# Shaping a nanobody against a bacterial SpoU-type methyltransferase

The target is a bacterial tRNA/rRNA methyltransferase SpoU type domain-containing protein.

Target sequence: MRVKKITELNRLSVEEFKSEPKTPLIIVLDNVRSLNNIGSVFRTSDAFLVEAVYLCGITATPPNVEIHKTALGAENSVAWAYYSDTDQAVEELKKNGYTLCAVEQAQNSIMLDELQLDSTKKYAVILGNEVKGVQQDVVSRCDCCVEIPQYGTKHSLNVSVAAGMVIWEFSKQLK

Starting nanobody, numbered sequentially along its chain: DVQLVESGGGLVQPGGSLRLSCAASESISSFLNMAWYRQGPGEQRELVAVIMNSGFTNYADSVKGRFTISRDNAKNMVYLLMSNLRPEDTAVYYCNRDSGGPWGQGTQVTVSS

The two are predicted to dock like this:
């Protein structure tokens, strides 16, 4: 078993990425504070051909040097938009026919490992503030709440780690 | 496919100003953001400025305070007003949109005394 060289990876150029059909998945960042988390979400979204990243409220946007450090240029390939209020992003997504899922630990949530998606639909997944989570008003407007099952001592996962798990699972099912 | 045509580049002296234009072949009112990028000799293309349909704007630190992006959805135009130009602003400038599509040919800006 040998680790592949970089020259053996068949990665898209930025130009090729922009024309590539995308996973019908949009990631919404509801007031995410950490520039490192934002950049990591861009990098993961690039890897799985996510349609777009919506940056809401206090969430910083490109161009930004600190976002670039963890995104490594993915912010130039993955489409994104900014909304000063997450409710505006939610309203736009509903209008355009997206099924909305909040990632939270909530009553009546669906566990990620039990979630079954409809491959004919398009989805938007909402990740929240590192301290406060997804705003309750936003959760209440979603079609479902998706919860990552946890069994350890900590209350929650890092938001970019949670995003990675959810993006992986959605991209796998929406193929 | 939306086609984007950049224009307004040229040769200017340091401290000068230029206004770049980007004409779209289709309505840009449905595009969430439009942006200007630039690519200097031997460099990677970098994001310089972004503007959303909402009017939100953001800029690279290297141009903040000197460049102003604007859009006119009725005319399908995006603009970049560049002031107090420096030699390091020398590049080919491109506009593009948030959801992909091909790059145009760009417009050359050369800042030289």
């Amino acid at each position: 078993m040998r680790v592949k060289k970089i020259t053996e990876l068949n990665r898209l150029s930025v130009e090729e990425f922009k024309s590539e059909p995308k996973t019908p998945l949009i990631i919404v960042l509801d007031n995410v504070r950490s520039l490192n988390n934002i950049g990591s979400v861009f990098r993961t979204s690039d890897a799985f051909l996510v349609e777009a990243v919506y940056l809401c409220g206090i969430t910083a946007t490109p161009p930004n040097v600190e976002i670039h450090k963890t995104a490594l240029g993915a912010e130039n390939s993955v489409a994104w938009a900014y909304y000063s209020d997450t409710d505006q992003a939610v309203e736009e997504l509903k209008k355009n026919g997206y099924t909305l899922c909040a990632v939270e630990q909530a009553q009546n949530s669906i566990m990620l490992d039990e979630l079954q998606l409809d491959s004919t639909k398009k989805y938007a997944v909402i990740l929240g503030n590192e301290v406060k989570g997804v705003q309750q008003d936003v959760v209440s407007r979603c079609d479902c709440c998706v919860e990552i099952p946890q069994y350890g001592t900590k209350h929650s996962l890092n938001v970019s780690v949670a995003a990675g798990m959810v993006i992986w699972e959605f991209s796998k099912q929406l193929k | 496919d939306v086609q984007l045509v950049e224009s307004g580049g040229g040769l200017v002296q340091p401290g000068g100003s230029l206004r770049l234009s980007c004409a779209a072949s289709e309505s840009i009112s449905s595009f969430l953001n439009m942006a200007w990028y630039r690519q200097g000799p031997g460099e990677q293309r970098e994001l310089v400025a972004v503007i959303m349909n909402s009017g939100f704007t953001n800029y690279a630190d290297s141009v903040k305070g000197r460049f102003t992006i604007s859009r006119d959805n009725a005319k399908n135009m995006v603009y970049l007003l560049m002031s107090n130009l420096r030699p390091e602003d020398t590049a080919v400038y491109y506009c593009n949109r948030d959801s992909g599509g091909p790059w145009g040919q760009g417009t050359q800006v050369t800042v030289s005394s």

All structures and binding outcomes here are computed predictions, and none comes from an experiment.

## The binder's three CDR loops

Is Y59→I/R97→H/G100→A in the binder harmful or helpful?

Prediction: Harmful, apparently, so the starting design remains the baseline, the best design so far. Binder Y59 originally just grazes target P63, while binder R97 and G100 brush target K18. The mutant cannot be placed reliably on the target, and such faint contacts do not explain the loss.

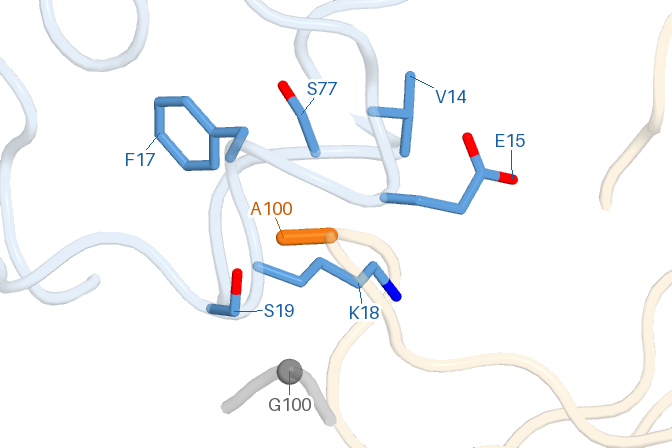
G100→A is overlaid on the baseline pose near target E15 and K18, with old side chains gray, new ones orange and target residues blue. Here and below, any dashes link polar atoms that lie close in one sampled model; the description keeps to bonds found in a majority of the models.

What does M52→Y/F56→Y/D98→Y do to binding?

Prediction: It weakens binding. In the baseline, binder M52 rests against target A81 and Y82, F56 lies against target T61 and Y82, and D98 skims target A79 and W80. Three tyrosines may crowd this surface, but their placement is uncertain and none can be blamed individually.

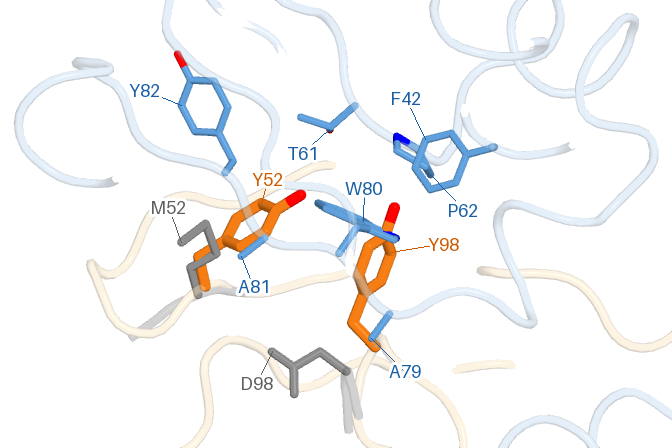
D98→Y and M52→Y are overlaid on the baseline pose beside target A79, W80, A81 and Y82.

Would you rate N33→M as positive, negative, or null for affinity?

Prediction: Negative, most likely. Binder N33, in CDR1, hydrogen-bonds to the backbone of target W80, part of a strand. No dependable binding arrangement emerges with methionine, whose side chain lacks asparagine's amide and probably cannot replace that bond.

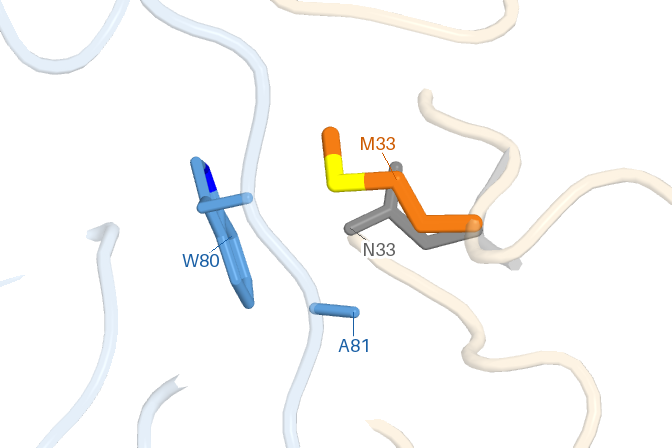
N33→M is superimposed on the baseline beside target W80 and A81.

Is N96→P/D98→F/S99→Y harmful or helpful?

Prediction: Harmful, apparently. The original CDR3 residues make only glancing contact with target K18, A79 and W80, and the mutant's contacts are unresolved. Proline might distort the loop, or the two rings might need more room than it offers.

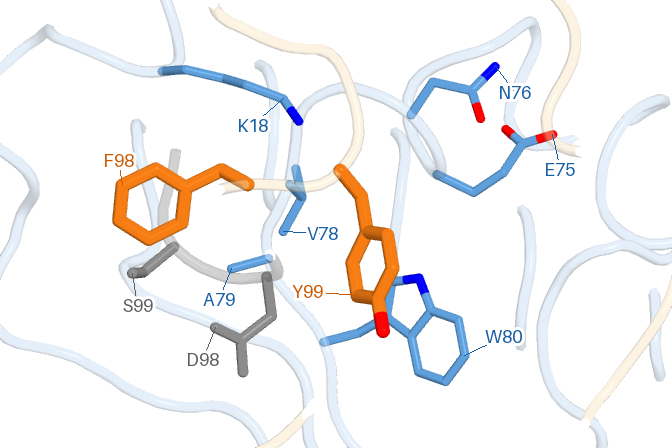
S99→Y and D98→F are overlaid on the baseline pose near target K18, N76, A79 and W80.

What does N33→M/N53→L/D98→N do to binding?

Prediction: Binding weakens, and the mutant has no clear placement. In the baseline, binder N53 has no lasting target contact and D98 hardly reaches target A79 and W80. N33→M, already unfavorable alone, could account for the result by removing the bond to the target W80 backbone.

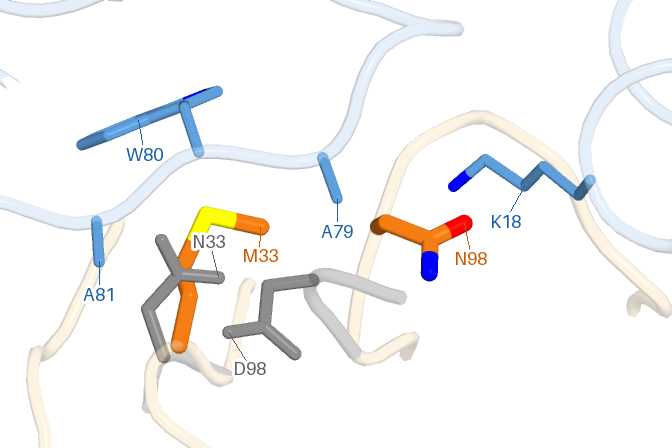
N33→M and D98→N are superimposed on the baseline near target A79, W80 and A81.

Is N58→S/R97→Y/G101→S positive, negative, or null for affinity?

Prediction: Negative, most likely. Binder N58, in CDR2, grips a target loop, hydrogen-bonding to the T61 side chain and the T61 and P62 backbone while resting on P63. Serine may be too short to do the same. The new contacts are unknown, however, and the substitutions at binder R97 and G101, both at the fringe of target K18, could contribute.

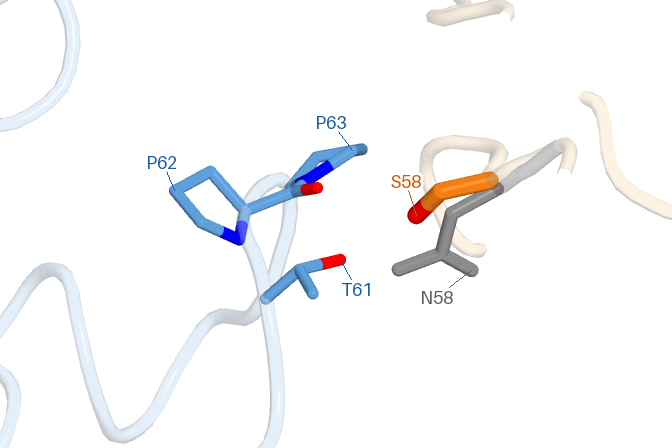
N58→S is overlaid on the baseline pose beside target T61, P62 and P63.

## CDR1 and CDR2 at the target's strand and loop

Is N33→L harmful or helpful?

Prediction: Harmful, apparently, with no trustworthy pose. Leucine is close to asparagine in size and shape, but its side chain cannot hydrogen-bond to the target W80 backbone. Together with the methionine mutant, this suggests that binder position 33 needs a polar group.

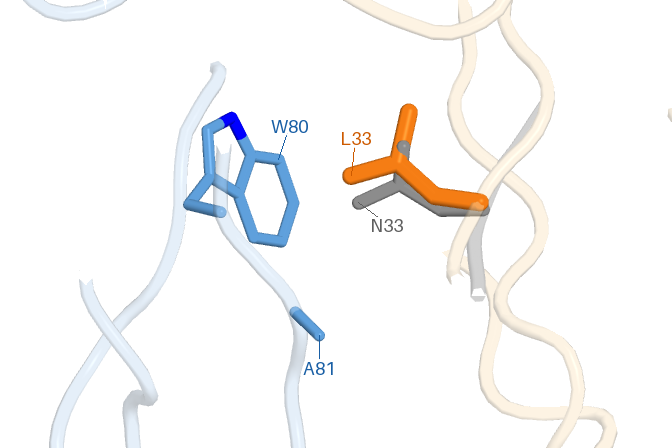
N33→L is superimposed on the baseline next to target W80 and A81.

What does M52→L do to binding?

Prediction: It weakens binding. Binder M52 lays a flexible, unbranched side chain against target A81 and Y82. Leucine is also hydrophobic, yet gives no settled complex. Its shorter, branched shape may reach this strand less well.

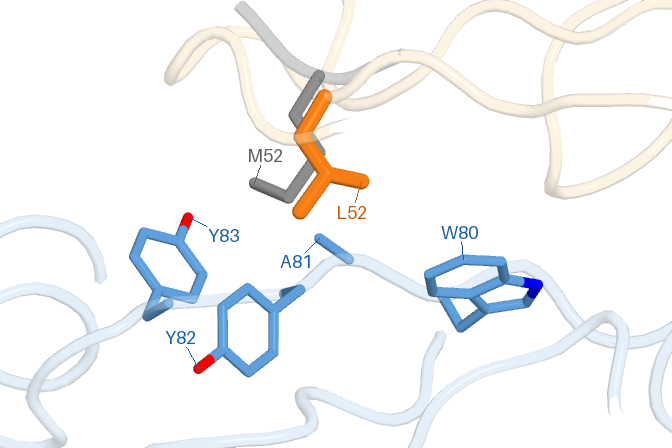
M52→L is overlaid on the baseline pose beside target W80, A81, Y82 and Y83.

Would you rate N33→F/N58→V/G101→W as positive, negative, or null for affinity?

Prediction: Negative, most likely. The binder gives up the amides that bond to target W80, T61 and P62, and gains a bulky ring where glycine only brushes target K18. Lost hydrogen bonds are a plausible cause, though the mutant's geometry is too uncertain to confirm it.

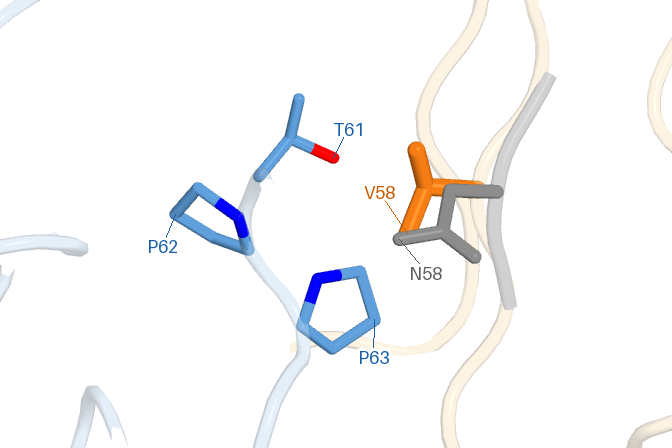
N58→V is superimposed on the baseline near target T61, P62 and P63.

Is L32→Y/M52→Y/N58→R harmful or helpful?

Prediction: Harmful, apparently. In the baseline, binder L32 meets target A81, M52 meets target A81 and Y82, and N58 bonds to target T61 and P62. Each replacement is larger and may disturb that fit, but no reliable pose shows which matters.

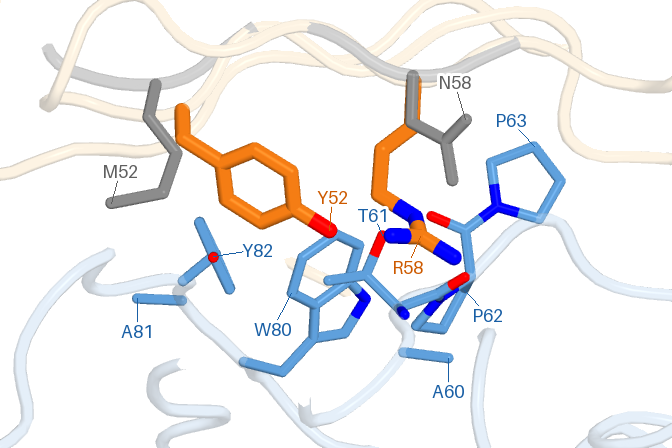
M52→Y and N58→R are overlaid on the baseline pose near target T61, P63, A81 and Y82.

What does M52→Q do to binding?

Prediction: It strengthens binding greatly, and this mutant becomes the baseline. Glutamine keeps methionine's packing against target Y82, gives up that against target A81, and adds a hydrogen bond to the Y82 backbone. A polar tip on a side chain of similar length probably suits the strand's accessible backbone. Elsewhere, binder F56 gains packing with target W80, while binder W103 loses its packing with target E15.

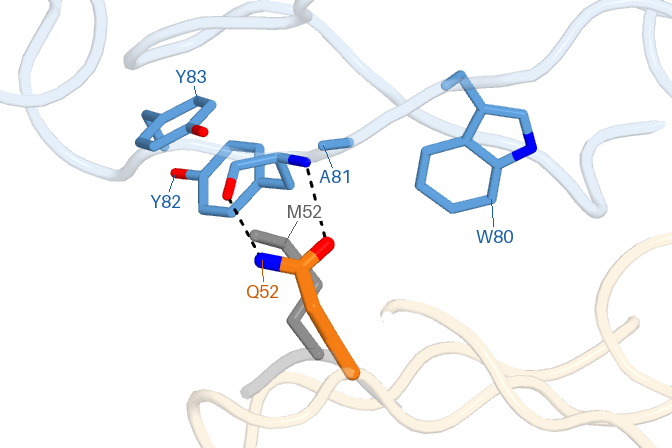
M52→Q is shown beside target W80, A81, Y82 and Y83.

Is Q52→F/F56→A/Y59→F positive, negative, or null for affinity?

Prediction: Positive, most likely, and all three substitutions join the baseline. Binder F52 loses glutamine's hydrogen bond but spreads across target T61, W80, A81 and Y82. Binder A56 retains contact with target Y82 while releasing T61 and W80, so shrinking this side chain may make room for the new ring.

Binder F59, like the tyrosine before it, only grazes target P63. Binder L32 and L47 gain packing against target W80, and L32 also reaches target Y54. Broader hydrophobic contact may explain the gain, though no single substitution can take the credit.

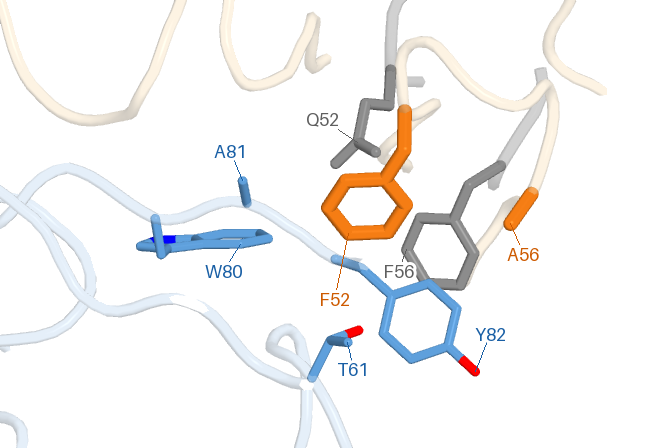
Q52→F and F56→A are shown with target T61, W80, A81 and Y82.

## CDR3 beside target K18 and N76

Is S99→Q harmful or helpful?

Prediction: Very harmful, apparently, so the baseline keeps serine. In this baseline, binder S99 nestles against target N76 and W80, hydrogen-bonds to the target V78 backbone, and uses its own backbone to bond to target K18. The longer glutamine may upset that network in this setting, although its contacts cannot be established.

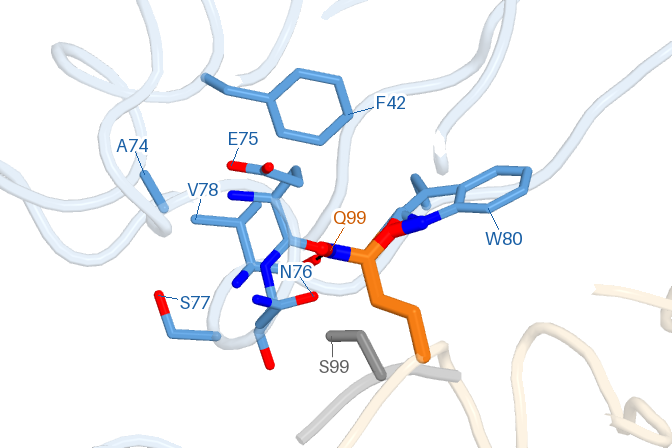
S99→Q is shown near target N76, V78 and W80.

What does G101→D do to binding?

Prediction: It weakens binding sharply and leaves the pose in doubt. Binder G101 only skims target V14 and K18, which does not explain so large a loss. The loop may need glycine's flexibility, or aspartate may be repelled by nearby target E15.

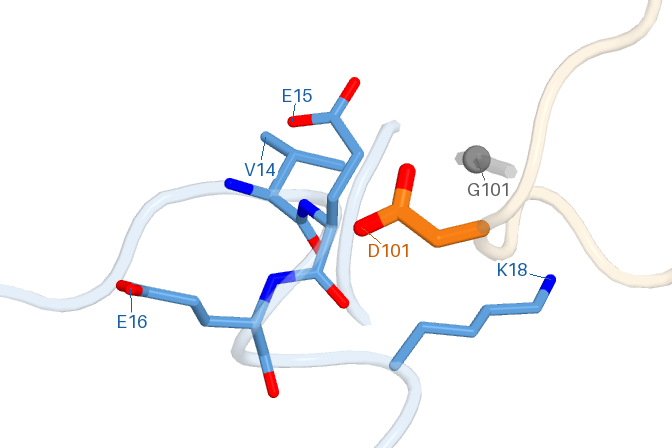
G101→D is overlaid on the baseline pose beside target V14, E15, E16 and K18.

Would you rate S54→G/A56→H/S99→Q as positive, negative, or null for affinity?

Prediction: Positive, most likely, and this mutant becomes the baseline. Binder Q99 keeps the packing against target N76 and W80, but trades serine's bonds to target K18 and V78 for bonds to both the backbone and side chain of W80. The backbone of binder G100 switches its hydrogen bond from target N76 to target K18.

Binder H56 touches target Y82 as alanine does, and position 54 has no lasting contact before or after. Since S99→Q alone is strongly unfavorable, one or both companions apparently help accommodate it. The contacts do not reveal how.

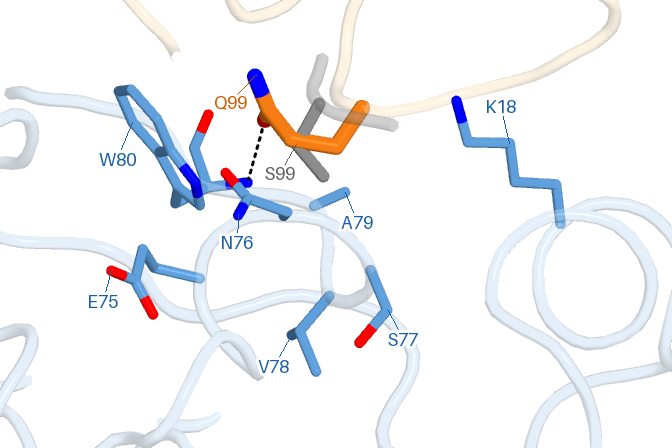
S99→Q is shown with target K18, N76, V78 and W80.

## The side chains around target W80

Is F52→Y/Q99→E/P102→H harmful or helpful?

Prediction: Very harmful, apparently, with no credible placement. Tyrosine adds a hydroxyl where binder F52 fits against target T61, W80, A81 and Y82. Glutamate adds a charge and removes the hydrogen-bond donor of binder Q99, which may break a link to target W80. Either could matter, and a role for binder P102, at the edge of target E15, cannot be excluded.

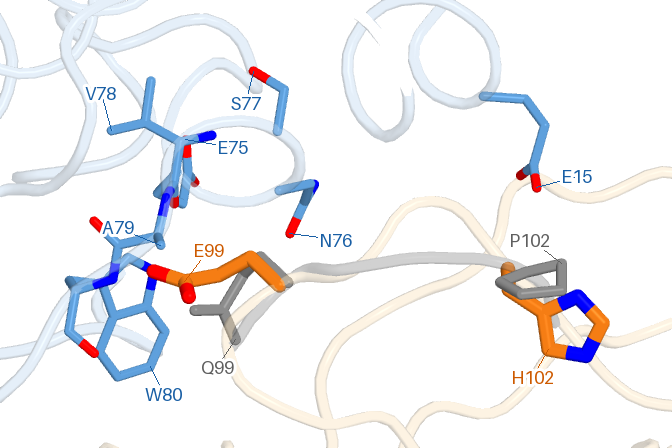
Q99→E and P102→H are superimposed on the baseline near target E15, N76 and W80.

What does L32→M do to binding?

Prediction: It weakens binding greatly. Binder L32 sits against target Y54, W80 and A81, whereas methionine's contacts remain undetermined. Both side chains are hydrophobic, so this patch seems to prefer leucine's compact, branched shape.

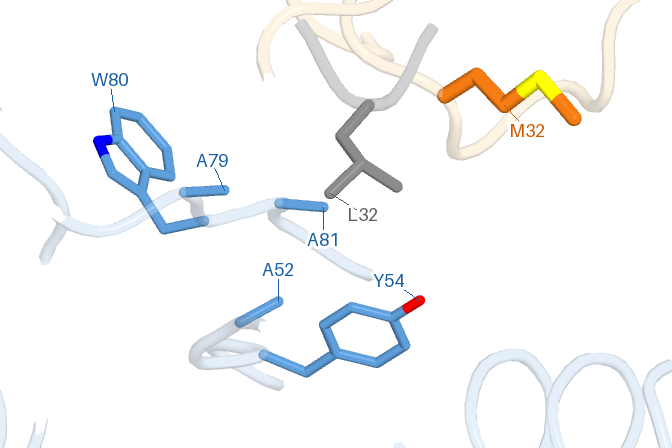
L32→M is shown beside target Y54, W80 and A81.

Is L32→Y/F52→W/G101→H positive, negative, or null for affinity?

Prediction: Strongly negative, most likely, and the baseline stands. Larger rings may overfill the spaces that binder L32 and F52 occupy against target W80 and A81, while histidine replaces a flexible glycine near target K18. Without a dependable complex or separate mutants, these effects cannot be disentangled.

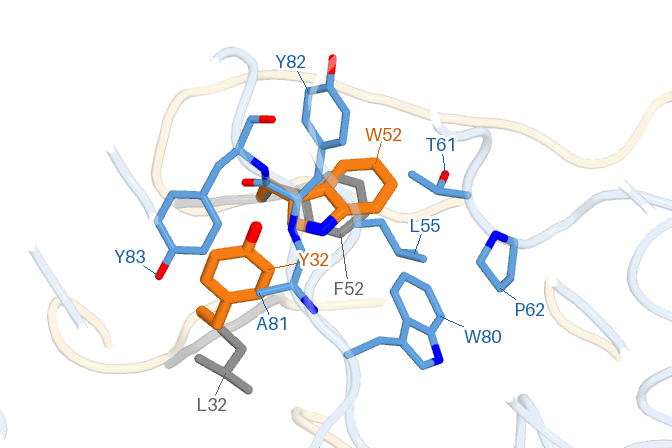
L32→Y and F52→W are overlaid on the baseline pose near target T61, W80, A81 and Y82.

## The whole interface

The best design carries M52→F/S54→G/F56→H/Y59→F/S99→Q and is predicted to bind far better than the starting nanobody.

Final sequence: DVQLVESGGGLVQPGGSLRLSCAASESISSFLNMAWYRQGPGEQRELVAVIFNGGHTNFADSVKGRFTISRDNAKNMVYLLMSNLRPEDTAVYYCNRDQGGPWGQGTQVTVSS

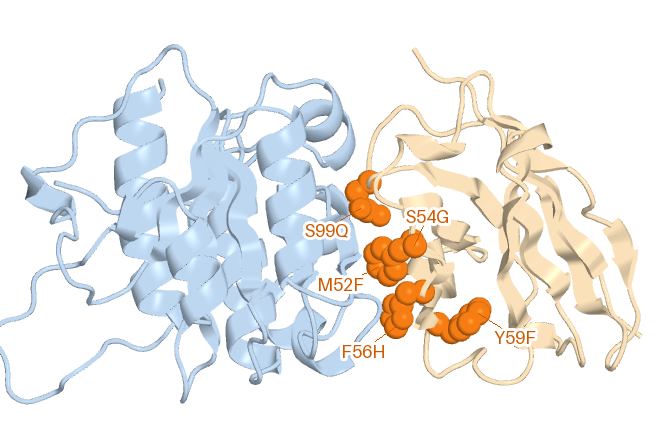
The final complex shows the target in pale blue and the binder in pale orange, with side chains that differ from the start as orange spheres.

The predictions favor a binder that surrounds target W80 and its neighbors with well-fitted hydrophobic side chains: L32, L47, V50 and F52. Binder position 52 works either as glutamine, bonding to the target Y82 backbone, or as phenylalanine accompanied by alanine or histidine at 56.

They also favor neutral amides that reach the target's backbone. Binder N33 and Q99 bond to target W80, although Q99 is favored only alongside S54→G/A56→H, and binder N58 holds the target loop from T61 to P63. At the edge, the binder's G100 backbone bonds to target K18, and its W103 bonds to target E15.

The predictions argue against hydrophobic replacements for binder N33, methionine at 32, leucine at 52 and aspartate at 101. Replacing N58, or placing tyrosine or tryptophan at 52 or glutamate at 99, also looks unfavorable, though that evidence comes only from combined substitutions.